The target is a phage integrase N-terminal SAM-like domain-containing protein from Clostridium.

Target sequence: MSELRNKMKMYMELKGYSSITIKYYLRNISNFAKFYNKSPQLLGEKEINGYLYYCITEKQLTERSVNIIYSTLKLLYTKILM

Starting minibinder sequence: QKISRAEFTSWRLDKAMDYAKEYFRERAYYRAARARGEEEGEEEEEESKRRFFLQLLSLNAALDAFEAANQ

Computed backbone of the complex, before any changes:
Amino acid sequence: MSELRNKMKMYMELKGYSSITIKYYLRNISNFAKFYNKSPQLLGEKEINGYLYYCITEKQLTERSVNIIYSTLKLLYTKILM
Amino acid sequence: QKISRAEFTSWRLDKAMDYAKEYFRERAYYRAARARGEEEGEEEEEESKRRFFLQLLSLNAALDAFEAANQ
């Protein structure tokens, strides 16, 4: 987690993301990993879909919150873990 | 031009989010109807949730078929 967290943070800083946005994205990654009790490197698209379903239907998060979670995971898997 | 693996993953995640947005819209519609005192909407909301679940399962199955074909 700490190595992945640092890579994600460094990438986002280089791309000019605000510190607030970086804070939310890193928290979203942590929550995703905790939900499955596994490093995101061991998880994939099926787990992302399952987590989104849980966030939407069980936690009843707003569409805005889910969009931010979705954007976090998309960035992680397409730019950081690719 | 070839689609990279990252672009393919991005496209499939976008699809999942499109399904989620559809569910959000339908859920909001049925909840508003119930707030106005209309009786219908609870069964329709539950069906909308089931359809969303099945759409996500369909994406997972397509991924499985793709990975199996590329072994």
């Amino acid at each position: 987690m700490s190595e992945l967290r640092n890579k994600m943070k460094m990438y986002m800083e280089l791309k000019g993301y605000s510190s607030i946005t970086i804070k939310y994205y890193l928290r979203n990654i942590s929550n995703f990993a905790k939900f499955y009790n596994k490093s995101p490197q061991l998880l994939g698209e099926k787990e992302i879909n399952g987590y989104l379903y849980y966030c939407i239907t069980e936690k009843q998060l707003t569409e805005r919150s889910v969009n931010i979670i979705y954007s976090t995971l998309k960035l992680l898997y397409t730019k950081i873990l690719m | 031009q070839k689609i990279s693996r990252a672009e393919f993953t991005s496209w499939r995640l976008d699809k999942a989010m499109d399904y989620a947005k559809e569910y959000f819209r339908e859920r909001a519609y049925y909840r508003a109807a119930r707030a106005r005192g209309e009786e219908e909407g609870e069964e329709e909301e539950e069906e909308s949730k089931r359809r969303f679940f099945l759409q996500l399962l369909s994406l997972n199955a397509a991924l499985d078929a793709f990975e199996a074909a590329n072994q």

All structures and effects on binding described here come from computation rather than experiment.

## Step 1: L56A + D64H

The first substitutions replace binder Leu56, which rests against target Asn49 and Tyr53, and binder Asp64, which forms a salt bridge with target Lys46. Predicted affinity decreases sharply. Ala56 only grazes Asn49, and His64 makes no lasting contact. Lost packing and lost charge pairing may both contribute.

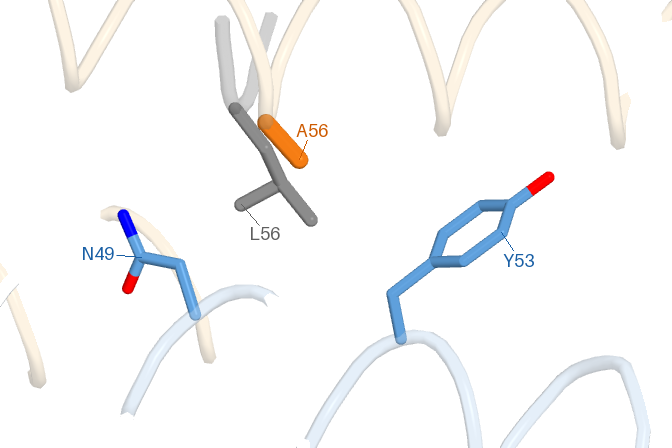
L56A, with the old side chain in gray, the new one in orange, and target Asn49 and Tyr53 in blue. In every panel, a dashed line is a polar contact in that particular model; the discussion ignores those that don't recur across predictions.

## Step 2: F52Q

Glutamine replaces binder Phe52, whose ring lies against target Tyr53 and Ile56. The variant is predicted to bind far worse. It cannot be placed reliably on the target, which suggests that a flexible, polar amide is a poor substitute for a ring on this hydrophobic patch.

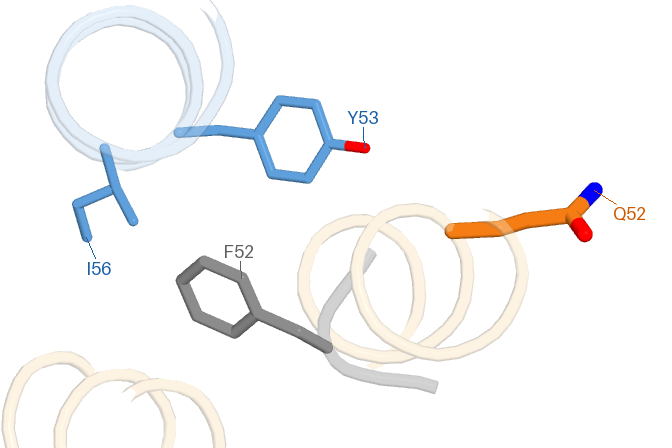
F52Q superimposed on the earlier design's pose, with target Tyr53 and Ile56.

## Step 3: K21R + F24R

Binder Lys21 lightly contacts target Glu63 and Asn67, while binder Phe24 sits among target Ile56, Thr62, Glu63 and Val66. With arginine at both positions, the modelled interface deteriorates. Arg21 hydrogen-bonds to Asn67 and Arg24 to the backbone of target Leu61, but Arg24 keeps only the packing against Glu63. The lost nonpolar contact probably outweighs the new bonds.

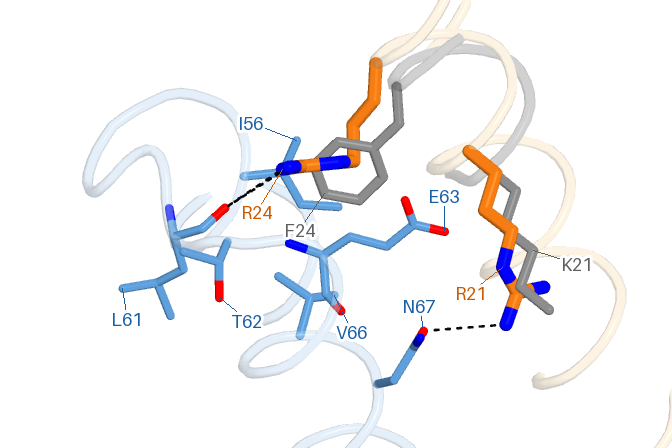
K21R + F24R with target Ile56, Leu61, Thr62, Glu63, Val66 and Asn67.

## Step 4: A16F

This step enlarges binder Ala16, which just reaches target Asn49. Predicted affinity is essentially unchanged, and the substitution is not kept. Phe16 contacts target Asn49, Leu52, Tyr53 and Ile56, but losses elsewhere may offset this: binder Ser10 no longer bonds to target Lys74, and binder Met17 leaves target Asn67.

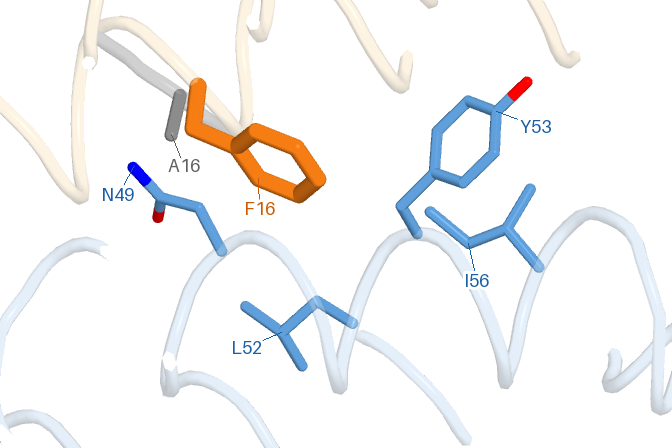
A16F with target Asn49, Leu52, Tyr53 and Ile56.

## Step 5: R31E + F53Y

Binder Arg31 hydrogen-bonds to target Gln60, and binder Phe53 leans on target Tyr53. The paired substitutions are predicted to impair binding. The new tyrosine preserves the ring contact, whereas Glu31 scarcely meets Gln60. Losing that hydrogen bond is a plausible cause, although binder Arg27 gains contacts nearby and the added hydroxyl could also matter.

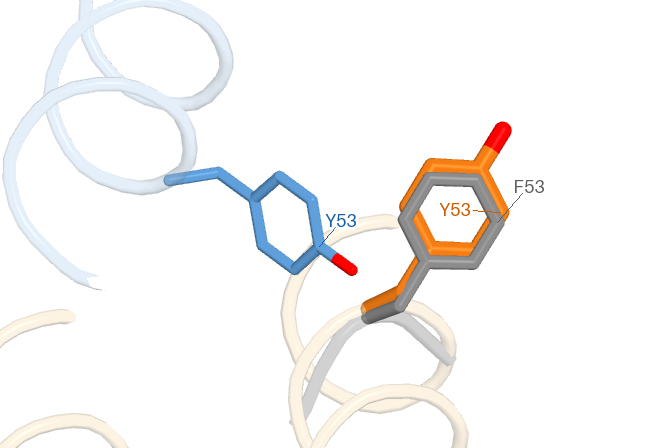
Binder substitution F53Y beside target Tyr53.

## Step 6: Y23W + F53I

Two binder rings change: Tyr23, which covers target Ile56 and Thr57, and Phe53, which meets target Tyr53. Predicted affinity decreases greatly, and no dependable binding arrangement emerges. The bulkier tryptophan or the branched isoleucine may fit poorly, but their effects cannot be separated.

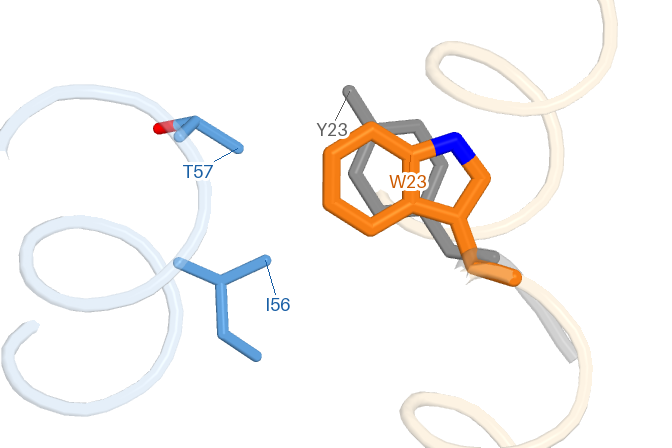
Y23W with target Ile56 and Thr57.

## Step 7: A20S

Serine adds a hydroxyl at binder Ala20, which lies at the edge of target Ile56. The variant is predicted to bind about as well and is not adopted. Ser20 makes the same marginal contact, so the hydroxyl appears tolerated without finding a partner on the target.

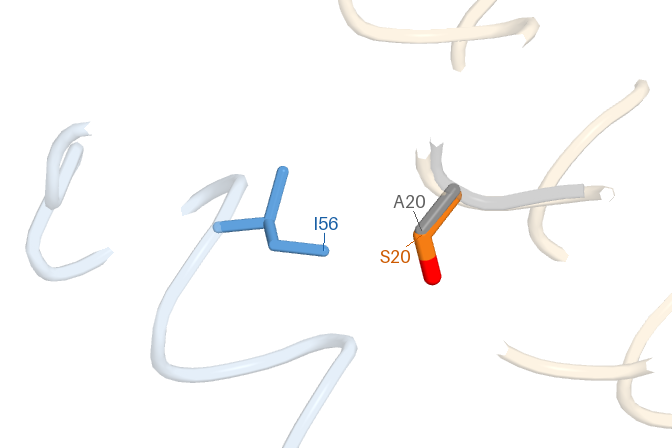
A20S beside target Ile56.

## Step 8: F24H

Histidine replaces binder Phe24 in its site among target Ile56, Thr62, Glu63 and Val66. The modelled interface deteriorates markedly. His24 loses Thr62, retains the other neighbors and hydrogen-bonds to the backbone of target Leu61. As with arginine, this bond apparently cannot compensate for placing a more polar group against Ile56 and Val66.

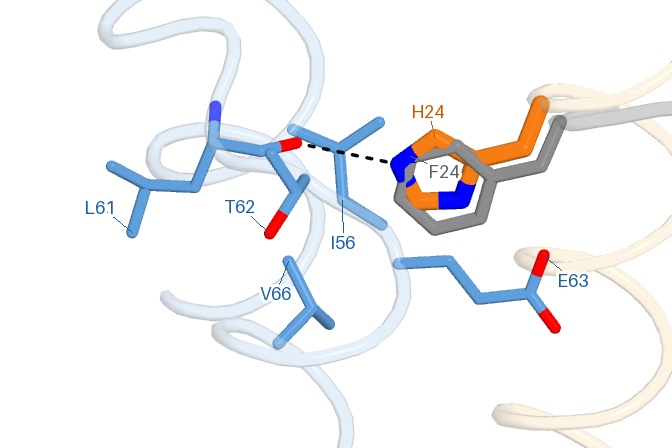
F24H with target Ile56, Leu61, Thr62, Glu63 and Val66.

## Step 9: L56Q

Binder Leu56, seated against target Asn49 and Tyr53, now changes alone. Glutamine is predicted to impair binding. It only skims both residues, suggesting that the site needs leucine's nonpolar surface as well as its reach.

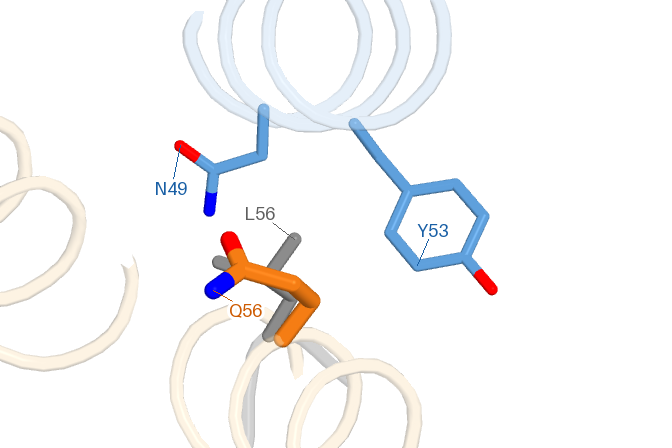
L56Q with target Asn49 and Tyr53.

## Step 10: A16P + L63Y

Binder Ala16 brushes target Asn49, and binder Leu63 lies against target Glu45. Proline and tyrosine at these positions leave predicted affinity about level, and neither is retained. Pro16 presses against Asn49, while Tyr63 hydrogen-bonds to it and still contacts Glu45. These gains may be balanced by binder Ser10 losing its bond to target Lys74 and binder Leu13 losing contact with target Ile48.

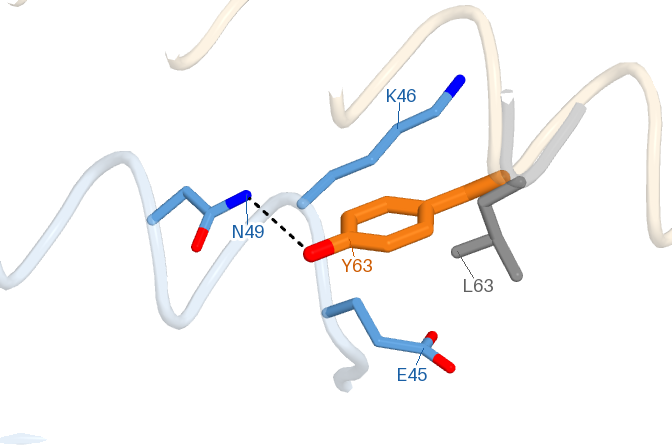
L63Y with target Glu45, Lys46 and Asn49.

## Step 11: F52M + L59Y

The substitutions replace binder Phe52, against target Tyr53 and Ile56, and binder Leu59, which hardly reaches target Asn49. The result is predicted to bind much worse. Met52 keeps both partners, but Tyr59 finds no stable contact, and binder Leu56 and Leu63 disengage from target Tyr53 and Glu45, respectively. Either substitution could have unsettled the binder's second helix.

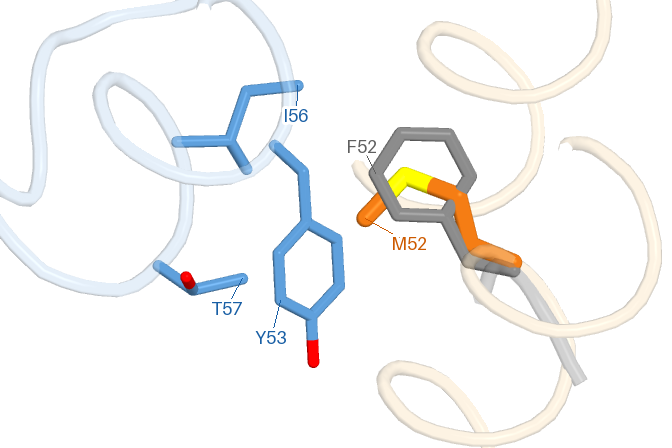
F52M with target Tyr53, Ile56 and Thr57.

## Step 12: K21R + F53H

The working design is still the starting sequence, with binder Lys21 grazing target Glu63 and Asn67 and binder Phe53 against target Tyr53. With arginine and histidine in their places, the modelled interface improves, and both substitutions are carried forward. Arg21 hydrogen-bonds to Asn67, and His53 maintains the ring contact. Arginine's longer reach and hydrogen-bonding capacity may explain the gain, but neither substitution is tested alone.

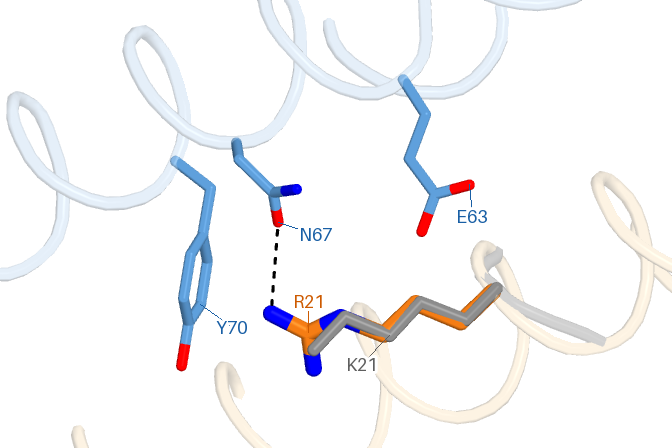
K21R with target Glu63, Asn67 and Tyr70.

## Step 13: S10E

In the new working design, binder Ser10 makes only glancing contact with target Lys74 and Thr78. Glutamate has little effect on predicted affinity and is not kept. Glu10 lies along Lys74 and forms a salt bridge with it. Binder Asp14 pairs with this lysine from the outset, so another acid may add little.

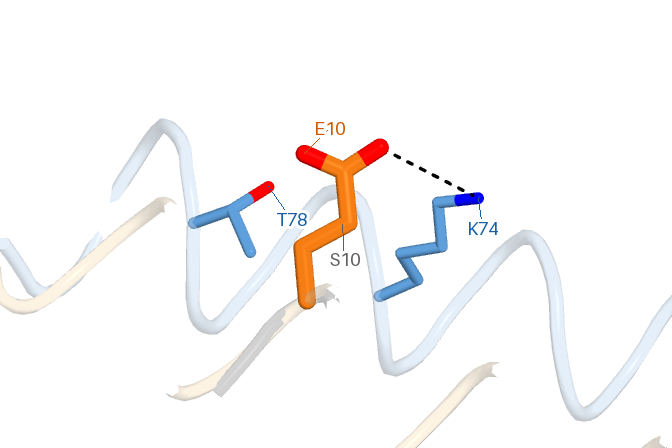
S10E with target Lys74 and Thr78.

## Step 14: R12I

Isoleucine replaces binder Arg12, which both rests on target Glu45 and forms a salt bridge with it. Predicted affinity increases, and R12I joins the working design. Ile12 keeps the packing while binder Arg5 takes over the salt bridge, although binder Asn60 loses its hydrogen bond to target Asn49. The benefit may come from gaining a compact nonpolar contact while Glu45 still has a charged partner.

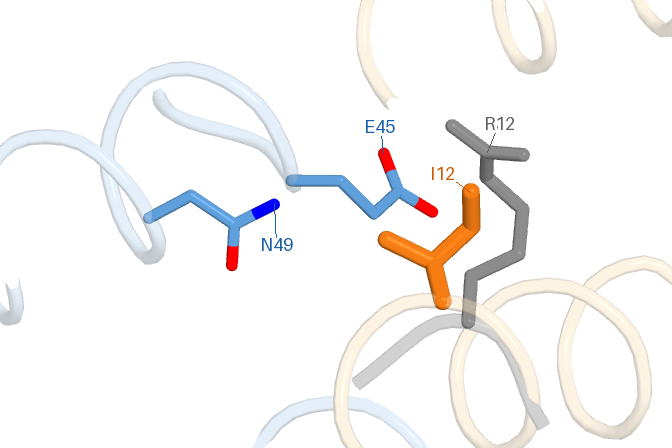
R12I with target Glu45 and Asn49.

## Step 15: S10E + L54E

Binder Ser10 now hydrogen-bonds to target Lys74, whereas binder Leu54 has no persistent target contact. With glutamate at both, the modelled interface neither improves nor deteriorates, and the working design stands. Glu10 trades the hydrogen bond for packing and a salt bridge with Lys74, apparently an even exchange, and Glu54 stays out of the interface.

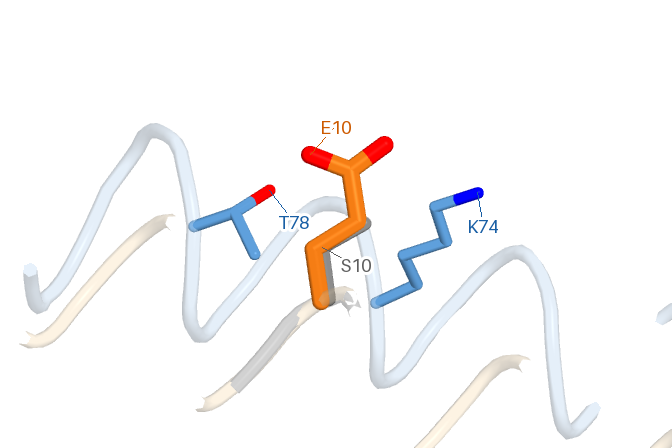
S10E beside target Lys74 and Thr78.

## Step 16: S10E + L56T

This step changes binder Ser10, bonded to target Lys74, together with binder Leu56, which spans target Asn49 and Tyr53. The variant is predicted to bind worse. Glu10 again pairs with Lys74, but Thr56 reaches only Asn49. Because S10E has been neutral so far, the lost Tyr53 contact is the likelier cause.

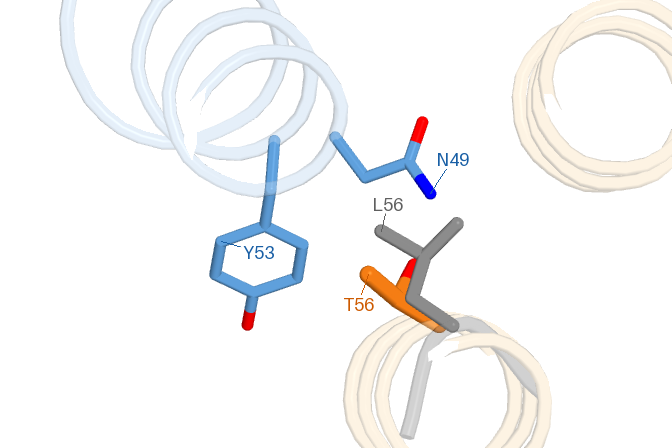
L56T with target Asn49 and Tyr53.

## Step 17: L56T

Threonine alone replaces binder Leu56 against target Asn49 and Tyr53. Predicted affinity decreases, so this substitution suffices for the loss. Thr56 again misses Tyr53, consistent with the poorer packing of alanine and glutamine. Binder Asn60 regains its bond to Asn49, but binder Glu67 approaches the like-charged target Glu45, which may add a penalty.

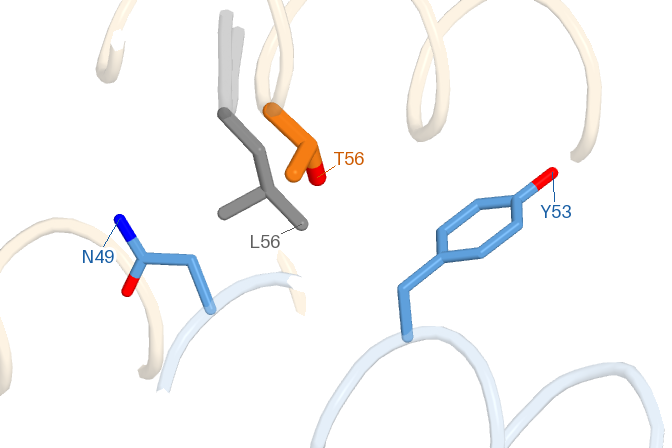
L56T beside target Asn49 and Tyr53.

## Step 18: Y23L + L63V

Smaller side chains replace binder Tyr23, now against target Ile56, and binder Leu63, against target Glu45 and Lys46. Predicted binding is about the same, and the pair is not adopted. Val63 keeps both contacts, while Leu23 only brushes target Ile56 and Thr57. New packing by binder Phe8, Thr9 and Leu13 against target Glu45, Tyr77 and Leu73, respectively, may compensate.

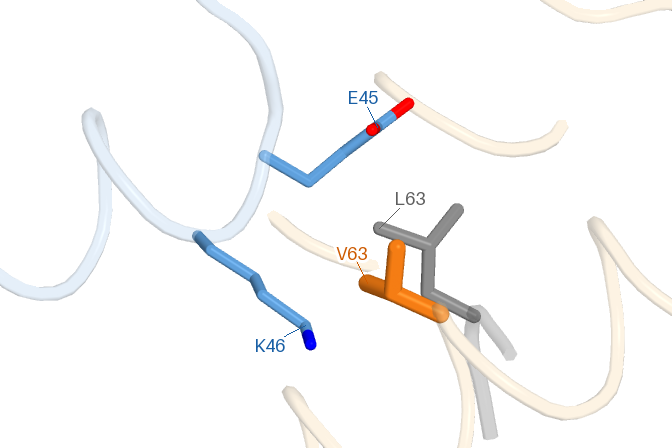
L63V with target Glu45 and Lys46.

## Step 19: A16S

Serine replaces binder Ala16, which is in faint contact with target Asn49. Predicted affinity holds steady, and alanine stays. Ser16 hydrogen-bonds to Asn49, but the bond may only repay the cost of removing water from the two polar groups.

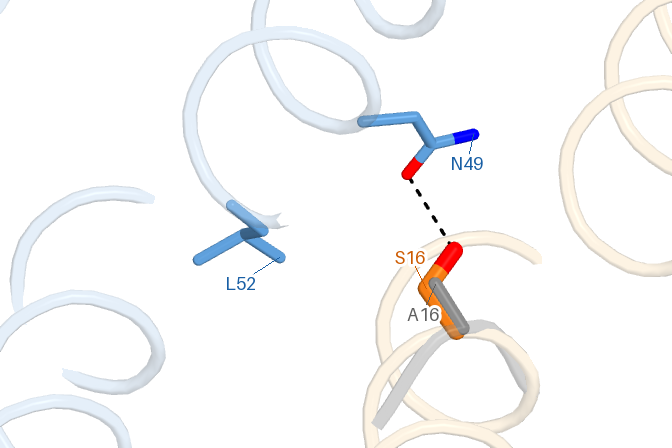
A16S with target Asn49 and Leu52.

## The resulting design

The best design overall carries R12I + K21R + F53H. It is predicted to bind better than the starting minibinder, and its interface is modelled with confidence.

Final sequence: QKISRAEFTSWILDKAMDYAREYFRERAYYRAARARGEEEGEEEEEESKRRFHLQLLSLNAALDAFEAANQ

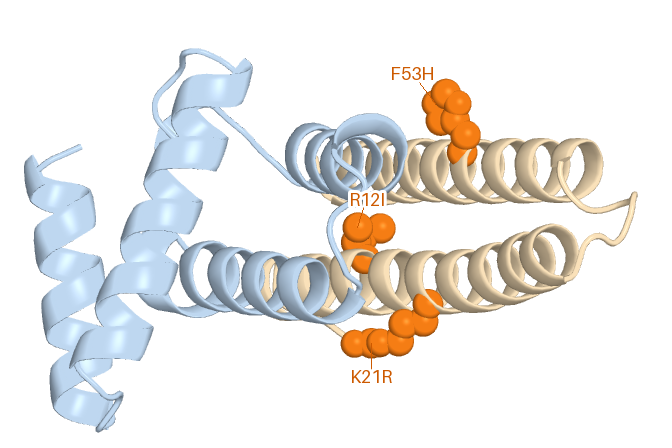
The final complex, with the target in pale blue, the binder in pale orange, and the side chains changed by R12I + K21R + F53H as orange spheres.

## What the predictions favor

The predictions favor substantial nonpolar side chains over target Tyr53, Ile56 and Val66. The clearest requirements in the binder are phenylalanine at positions 24 and 52 and leucine at 56, since single substitutions at each lower predicted affinity. Binder Leu13 and Met17 extend the packing across target Tyr70, although neither is varied.

Polar contacts surround this core: binder Arg5, Asp14 and Asp64 pair with target Glu45, Lys74 and Lys46, respectively, and binder Arg31 bonds to target Gln60. At binder position 12, isoleucine is preferred to arginine, with Arg5 available to pair with Glu45. Binder Arg21 and His53 are favored as a pair, the first bonding to target Asn67 and the second keeping a ring against target Tyr53.

Binder positions 10, 16, 20 and 63 tolerate the substitutions tried, but extra contacts there bring no clear predicted gain. The changes to avoid are those that shorten binder Leu56 or put polar side chains at binder positions 24, 52 or 56, even when the replacement offers a new hydrogen bond.